# Swapping side chains on a minibinder for a transcriptional regulator

The target is a transcriptional regulator from the Bacteroidota/Chlorobiota group.

Target sequence: MRLKKFNIEYGKTIFKSFSDVSRIRILNILSKKKEVSISDLEMILNFTQTKTSRHIYYLKNSGLLNSKNEDQFIFYSLREEALDIIDQIFEFLDKDDQLKKDLETYDTMYSNRELAKNKIELKTWK

Starting binder: RRRPLTIEERAIFLELLRPVAYGEDDDDDDGDDDDGEEARPLVRRAYRGLRRRYERLVEAERRQ

Predicted complex (target, then binder):
Amino acid sequence: MRLKKFNIEYGKTIFKSFSDVSRIRILNILSKKKEVSISDLEMILNFTQTKTSRHIYYLKNSGLLNSKNEDQFIFYSLREEALDIIDQIFEFLDKDDQLKKDLETYDTMYSNRELAKNKIELKTWK
Amino acid sequence: RRRPLTIEERAIFLELLRPVAYGEDDDDDDGDDDDGEEARPLVRRAYRGLRRRYERLVEAERRQ
Repeated sequence: MRLKKFNIEYGKTIFKSFSDVSRIRILNILSKKKEVSISDLEMILNFTQTKTSRHIYYLKNSGLLNSKNEDQFIFYSLREEALDIIDQIFEFLDKDDQLKKDLETYDTMYSNRELAKNKIELKTWK
Repeated sequence: RRRPLTIEERAIFLELLRPVAYGEDDDDDDGDDDDGEEARPLVRRAYRGLRRRYERLVEAERRQ
């Protein structure tokens, strides 16, 4: 069972991640979306690179994130153990205006990126 | 998908979330970069929602 494997220290680490609003905004995106890069977070949240990297590395060093390389980018996602817990918290924050706006911004950016990616592929044939 | 948390698991969850929600002001977050004080209202909202659901589940179990 999830909480039988739940280490009290791991739980404290997860909840301490919620002590900073910038991290809450990052965690909201990660809980609702499959994955995100640091550069995407910068644009969605209007954070500097330094601020975004610091919080992502906090979460990664806390053992909450997986990373993967795709093409030229590093994408971060929540580990399943952390997602199971963090989802429960965000269920009660779905009405927050800033968190909703952050998710809408992600969706807009993703849609625009798909359109631009298709146009770039056509132009770079051969 | 994910199974719901048991009543015991929810109680542990609330105990771990409470210090973050209500600001046990003696912590090491003084080194945070900017926004720690604004996080508490959001965490309190989540805490109260989780607590209300827990209390409803406990009550429902007693009724069965």

Every structure and outcome here is a computed prediction, with no experiment behind it.

## Trial 1: A39L

With A39L, predicted binding is greatly reduced. Ala39, in the binder's second helix, sits against the target's Ser19, Asp20 and Val21, and with leucine there the model finds no convincing way to dock the binder. The likely reason is space, since leucine needs much more room than alanine's methyl group.

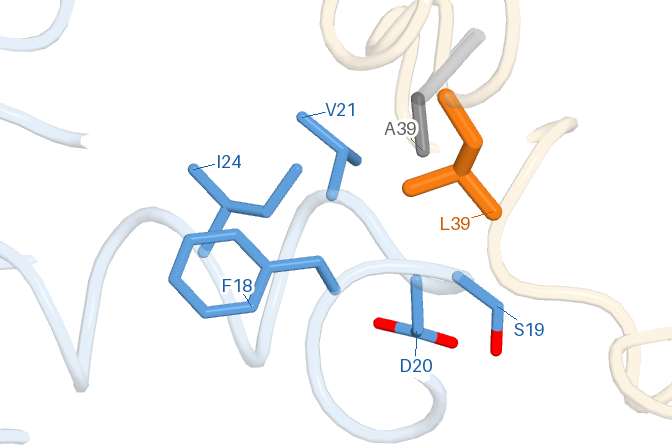
A39L laid onto the earlier design's pose near target Ser19, Asp20 and Val21, with the old side chain gray, the new one orange and target residues blue. The close-ups each come from a single predicted structure, whose polar contacts are dashed; a bond that most other predictions lack is treated as absent in the text.

## Trial 2: A39V

The A39V swap is predicted to be very harmful. Valine is smaller than leucine, yet the complex again becomes uncertain. Even two extra methyl groups may be too much beside target residues 19 to 21, and valine is also less comfortable in a helix than alanine.

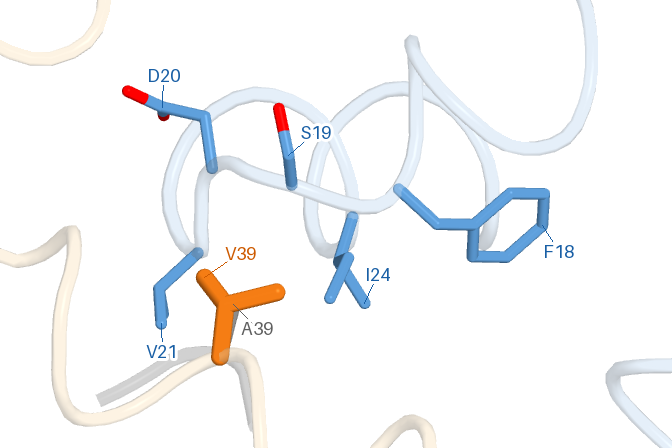
A39V beside target Ser19, Asp20 and Val21.

## Trial 3: L16R

L16R makes the binder far less likely to bind, by the model. Leu16, in the first helix, nestles among the target's Phe6, Gly11, Lys12 and Phe15, while the arginine variant has no reliable placement. A positive charge is probably unwelcome between aromatic rings and next to a lysine.

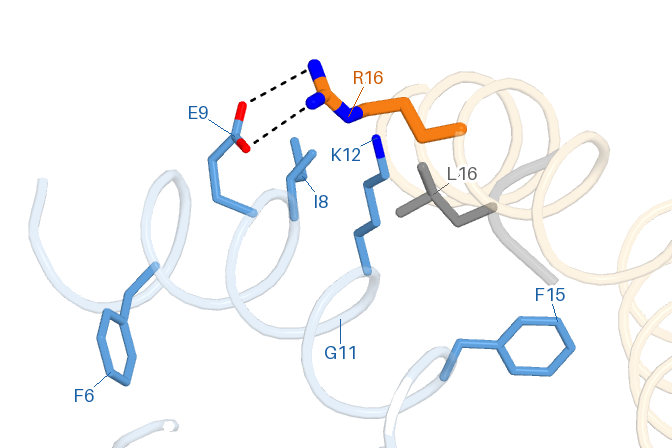
L16R with target Phe6, Gly11, Lys12 and Phe15.

## Trial 4: G49F

Predicted binding drops sharply with G49F. Gly49, in the second helix, only grazes the target's Phe92. Although a ring here could in principle meet that phenylalanine, the model cannot settle on a complex, suggesting there is too little room for one.

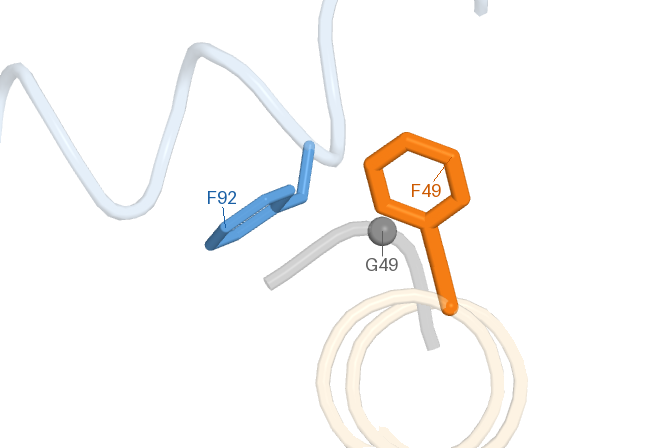
G49F next to target Phe92.

## Trial 5: V20A

V20A is predicted to do serious harm. Val20 of the first helix rests on the target's Phe15, Phe18 and Ser19, and the alanine version no longer docks dependably. Trimming the side chain probably leaves a gap against this largely hydrophobic surface.

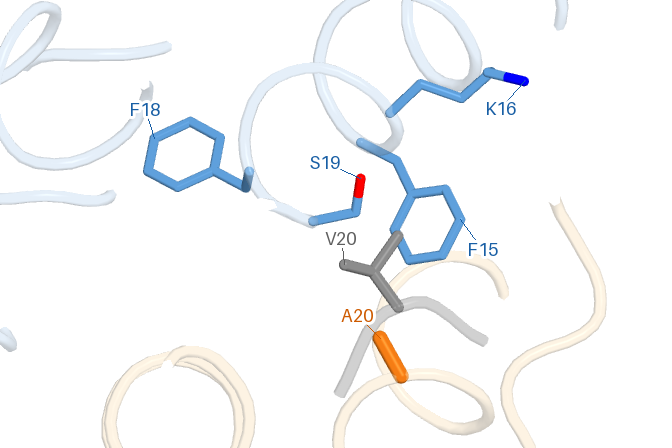
V20A with target Phe15, Phe18 and Ser19.

## Trial 6: A39Q

With A39Q, the design is much less likely to bind in the model. Glutamine is flexible and polar, which might suit the target's Ser19 and Asp20, but no trustworthy complex emerges. Leucine, valine and glutamine all exceed alanine in size, so crowding is the simplest shared explanation.

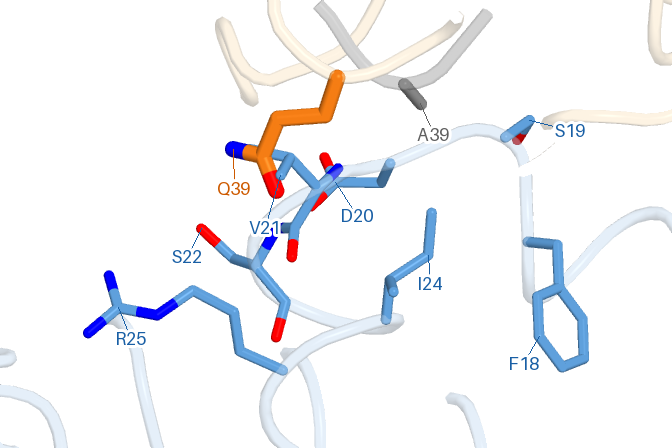
A39Q laid onto the earlier design's pose, near target Ser19, Asp20, Val21 and Ser22.

## Trial 7: L5F

L5F improves predicted binding. Leu5, in the binder's opening loop, leans on the target's Gln88, whereas phenylalanine also reaches Asp84 and Ile85. The broad ring seems to cover more of that target helix.

Elsewhere, the binder's Leu16, Glu38 and Ala46 gain contact with target Ile8, Val21 and Ile89, respectively. Binder Phe13 leaves Ile89, and binder Asp33 loses both a hydrogen bond to target His55 and an unfavorable approach to target Asp20. The L5F design becomes the reference.

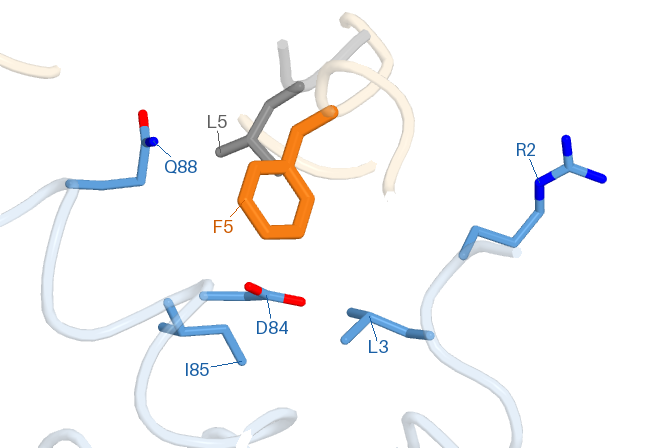
L5F with target Asp84, Ile85 and Gln88.

## Trial 8: A39L

Made on the new reference, A39L again causes a large fall in predicted binding. Alanine's fit against target Ser19, Asp20 and Val21 gives way to an unresolved complex. Phe5 apparently cannot make up for crowding here.

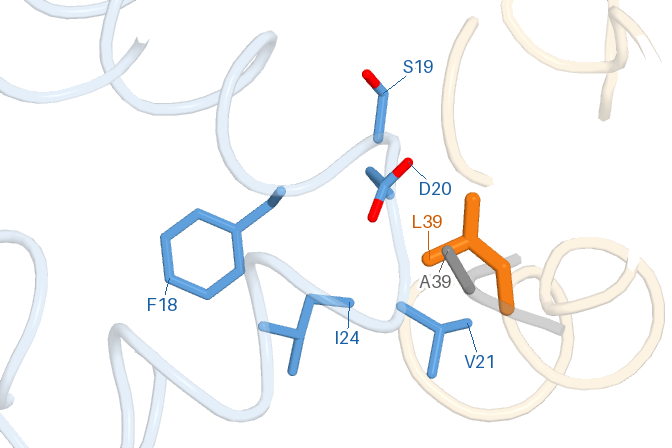
A39L with target Phe18, Ser19, Asp20, Val21 and Ile24.

## Trial 9: D25E

Predicted binding is essentially unchanged by D25E. Asp25, in the acidic loop between the binder's helices, just brushes the target's Lys16, and glutamate finds no lasting partner. Binder Arg45 loses its salt bridge to target Asp96, and binder Arg53 its hydrogen bond to target Gln88, at no evident cost. The reference keeps Asp25.

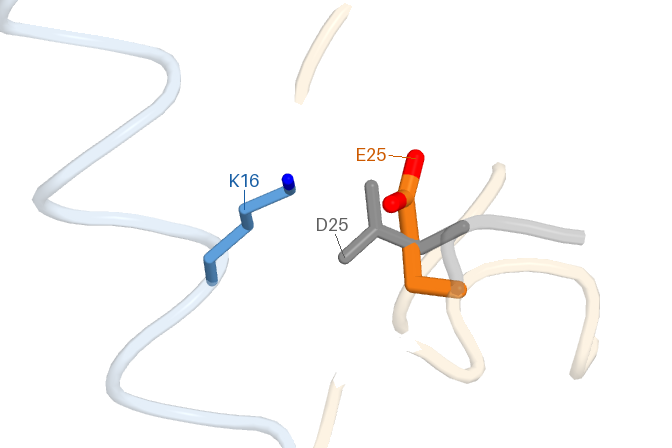
D25E near target Lys16.

## Trial 10: L42F

The model rates L42F as very harmful. Leu42, in the second helix, fits against the target's Ile24, Leu93 and Asp96, but with phenylalanine the binder's position is in doubt. Both residues are hydrophobic, so the trouble is probably the size and shape of the rigid ring.

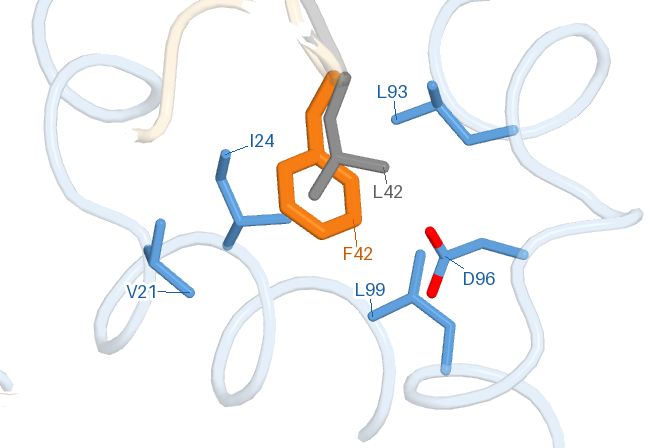
L42F among target Ile24, Leu93 and Asp96.

## Trial 11: E38W

E38W strongly reduces predicted binding. Glu38, in the second helix, lies against the target's Val21, which tryptophan hardly reaches despite its size. The binder also loses the contacts of Leu16 with target Ile8 and Ala46 with target Ile89, along with Arg53's hydrogen bond to target Gln88. These scattered losses suggest that the bulky ring shifts how the whole binder sits.

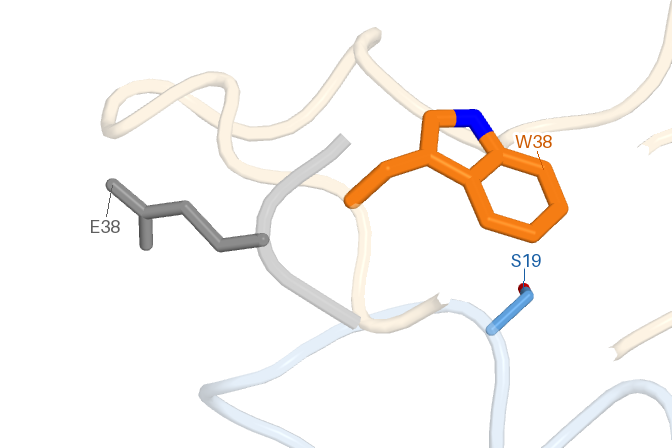
E38W near target Ser19, with the old binder laid onto the new pose.

## Trial 12: R45K

R45K is predicted to be harmless. Arg45, in the second helix, touches the target's Leu93 and forms a salt bridge with Asp96. Lysine keeps only the Leu93 contact, so the bridge appears dispensable, as charge pairs exposed to water often are. The swap is not carried forward.

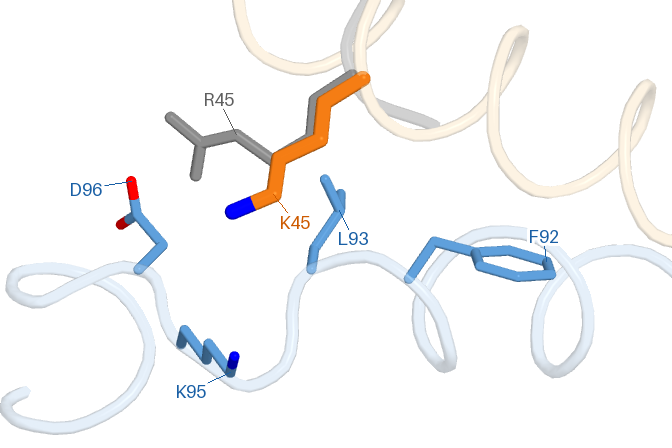
R45K with target Leu93 and Asp96.

## Trial 13: F13Q

F13Q makes the design more likely to bind, by the model. Phe13, in the first helix, contacts the target's Phe6, Phe15 and Ile85. Glutamine gives up Ile85, stays against both rings and adds a hydrogen bond to target Gln88. It may suit this border between greasy and polar surfaces because its stem can lie on the rings while its amide finds a partner.

Binder Leu16 also gains contact with target Phe6, while the links from binder Arg45 to target Asp96 and binder Arg53 to target Gln88 disappear. The reference now carries L5F and F13Q.

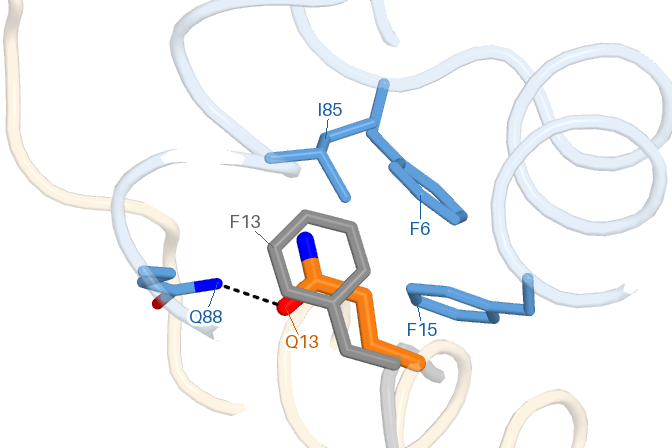
F13Q with target Phe6, Phe15, Ile85 and Gln88.

## Trial 14: I12L

I12L leaves predicted binding about where it was. Ile12, in the first helix, meets the target's Phe6 and Ile8, and leucine does the same, so the exact branching seems to matter little. A new salt bridge from binder Asp27 to target Lys16 brings no clear benefit, and Ile12 stays.

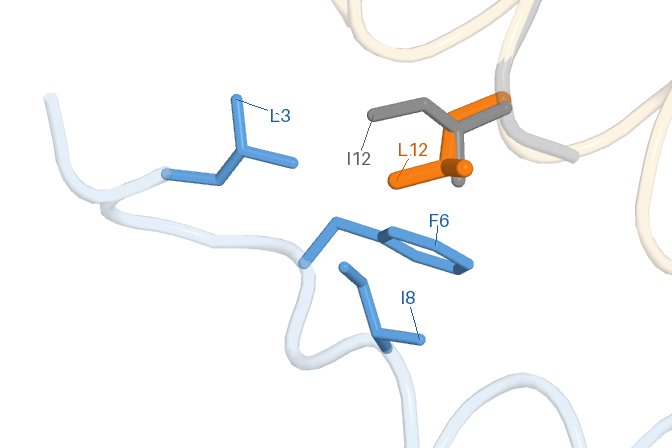
I12L beside target Phe6 and Ile8.

## Trial 15: D35N

With D35N, the model sees no real change in binding. Asp35, at the start of the second helix, touches the target's Val21 and hydrogen bonds to Ser22, but lies near the like-charged Asp20. Asparagine removes that repulsion, hydrogen bonds to Asp20 and makes a backbone hydrogen bond with Val21, while losing the bond to Ser22. The gains and the loss may cancel, or the position may simply count for little. The reference is retained.

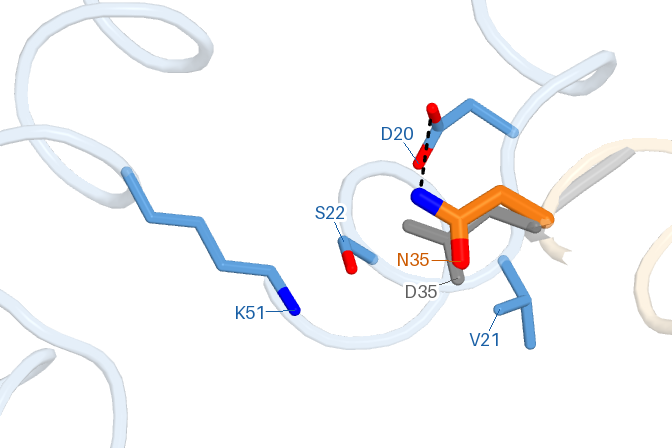
D35N with target Asp20, Val21 and Ser22.

## Trial 16: D35I

D35I is also predicted to be neutral. Isoleucine drops aspartate's interactions with target Asp20, Val21 and Ser22 and only skims Ser19. Since charged, polar and hydrophobic residues all fare alike, position 35 probably contributes little overall. Asp35 remains.

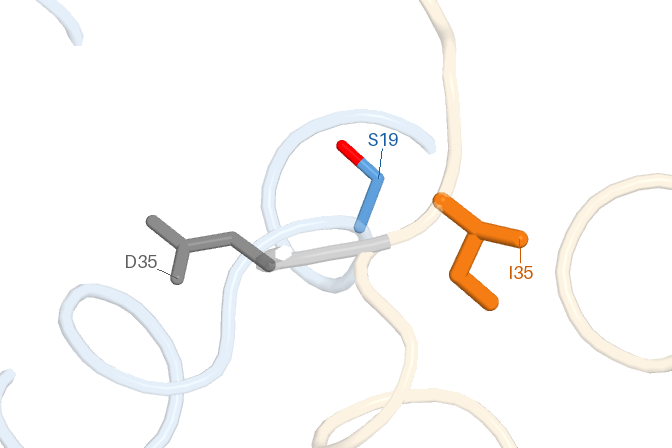
D35I near target Ser19, with the old binder laid onto the new pose.

## Trial 17: I12V

Predicted binding holds steady with I12V. Valine preserves isoleucine's contacts with target Phe6 and Ile8 and adds Leu3, while binder Glu9 gains a hydrogen bond to the backbone of target Lys5. As with leucine, a medium-sized hydrophobic side chain seems sufficient, and the reference stands.

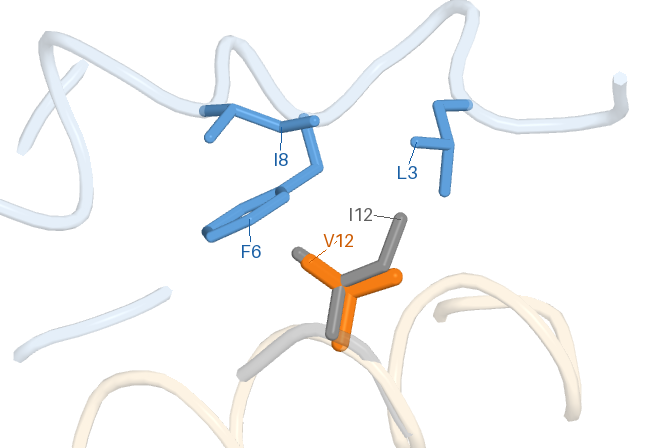
I12V with target Leu3, Phe6 and Ile8.

## Trial 18: L17Q

L17Q leaves the binder far less likely to bind, according to the model. Leu17, in the first helix, lies on the target's Phe15, and the glutamine variant yields no credible complex. Unlike position 13, this spot may offer an amide no partner to repay the loss of hydrophobic contact.

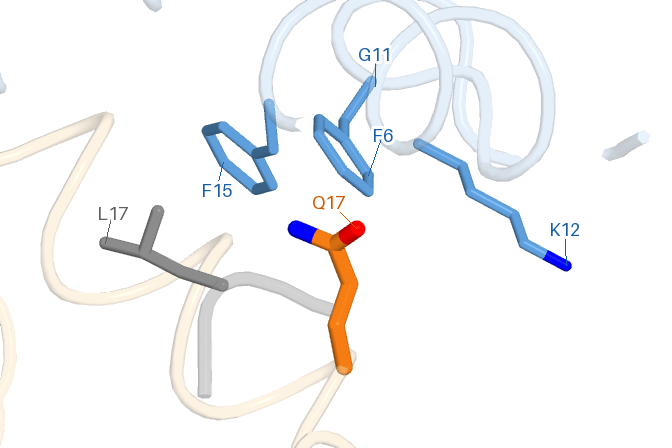
L17Q laid onto the earlier design's pose, near target Phe6, Lys12 and Phe15.

## Trial 19: R10Q

The R10Q swap has no clear effect on predicted binding. Arg10, in the first helix, hydrogen bonds to the target's Gln88, and so does glutamine, suggesting that the positive charge is unnecessary. Binder Arg53 regains its hydrogen bond to target Gln88, while binder Asp33 moves near the like-charged target Asp20. The reference keeps Arg10.

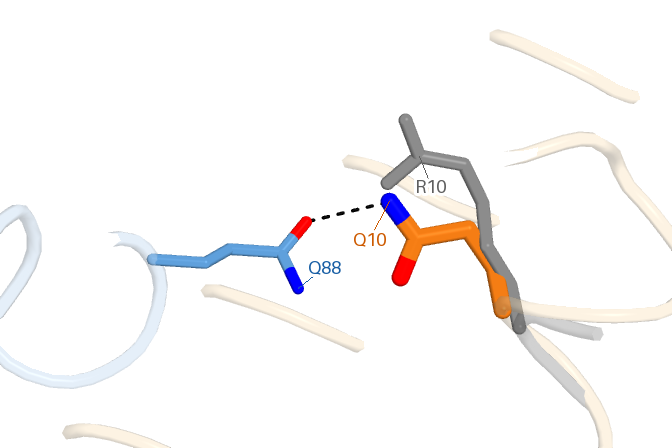
R10Q with target Gln88.

## The best design

The best design combines L5F and F13Q. Its predicted binding is far better than that of the starting binder, and the model is confident in its interface.

Final sequence: RRRPFTIEERAIQLELLRPVAYGEDDDDDDGDDDDGEEARPLVRRAYRGLRRRYERLVEAERRQ

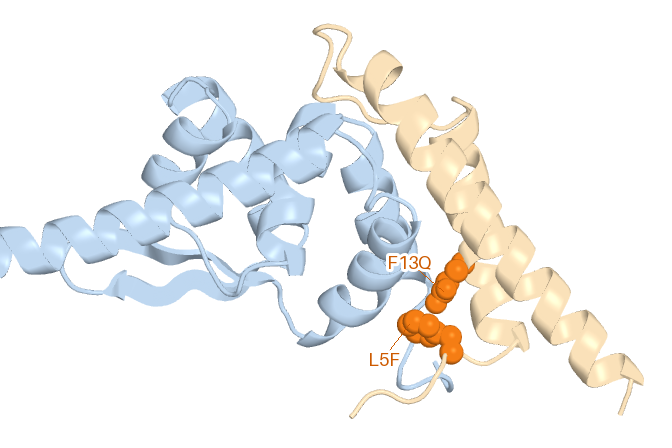
The whole final complex, with the target pale blue, the binder pale orange and the side chains that differ from the start as orange spheres.

## What this target wants

The predictions favor a closely fitted hydrophobic core. On the binder's first helix, Leu16, Leu17 and Val20 gather around the target's Phe15, and the model disfavors a charge at 16, a polar amide at 17 and a smaller residue at 20. On the second helix, it prefers tiny Ala39 against target residues 19 to 21, leucine at 42 against target Ile24 and Leu93, and glycine at 49 near target Phe92. Binder Val43, Ala46 and Leu50 extend this surface, though they were not varied.

The predicted gains come near the target's Gln88. An aromatic ring at binder position 5 spreads across target Asp84, Ile85 and Gln88, and glutamine at 13 combines a hydrogen bond to Gln88 with contact against target Phe6 and Phe15.

Other binder positions look more forgiving. Position 12 accepts isoleucine, leucine or valine, position 10 either arginine or glutamine, and the swaps tried at 25, 35 and 45 make little predicted difference. What the predictions most consistently advise avoiding is added bulk along the second helix: anything larger than alanine at 39, and big rings at 38, 42 or 49.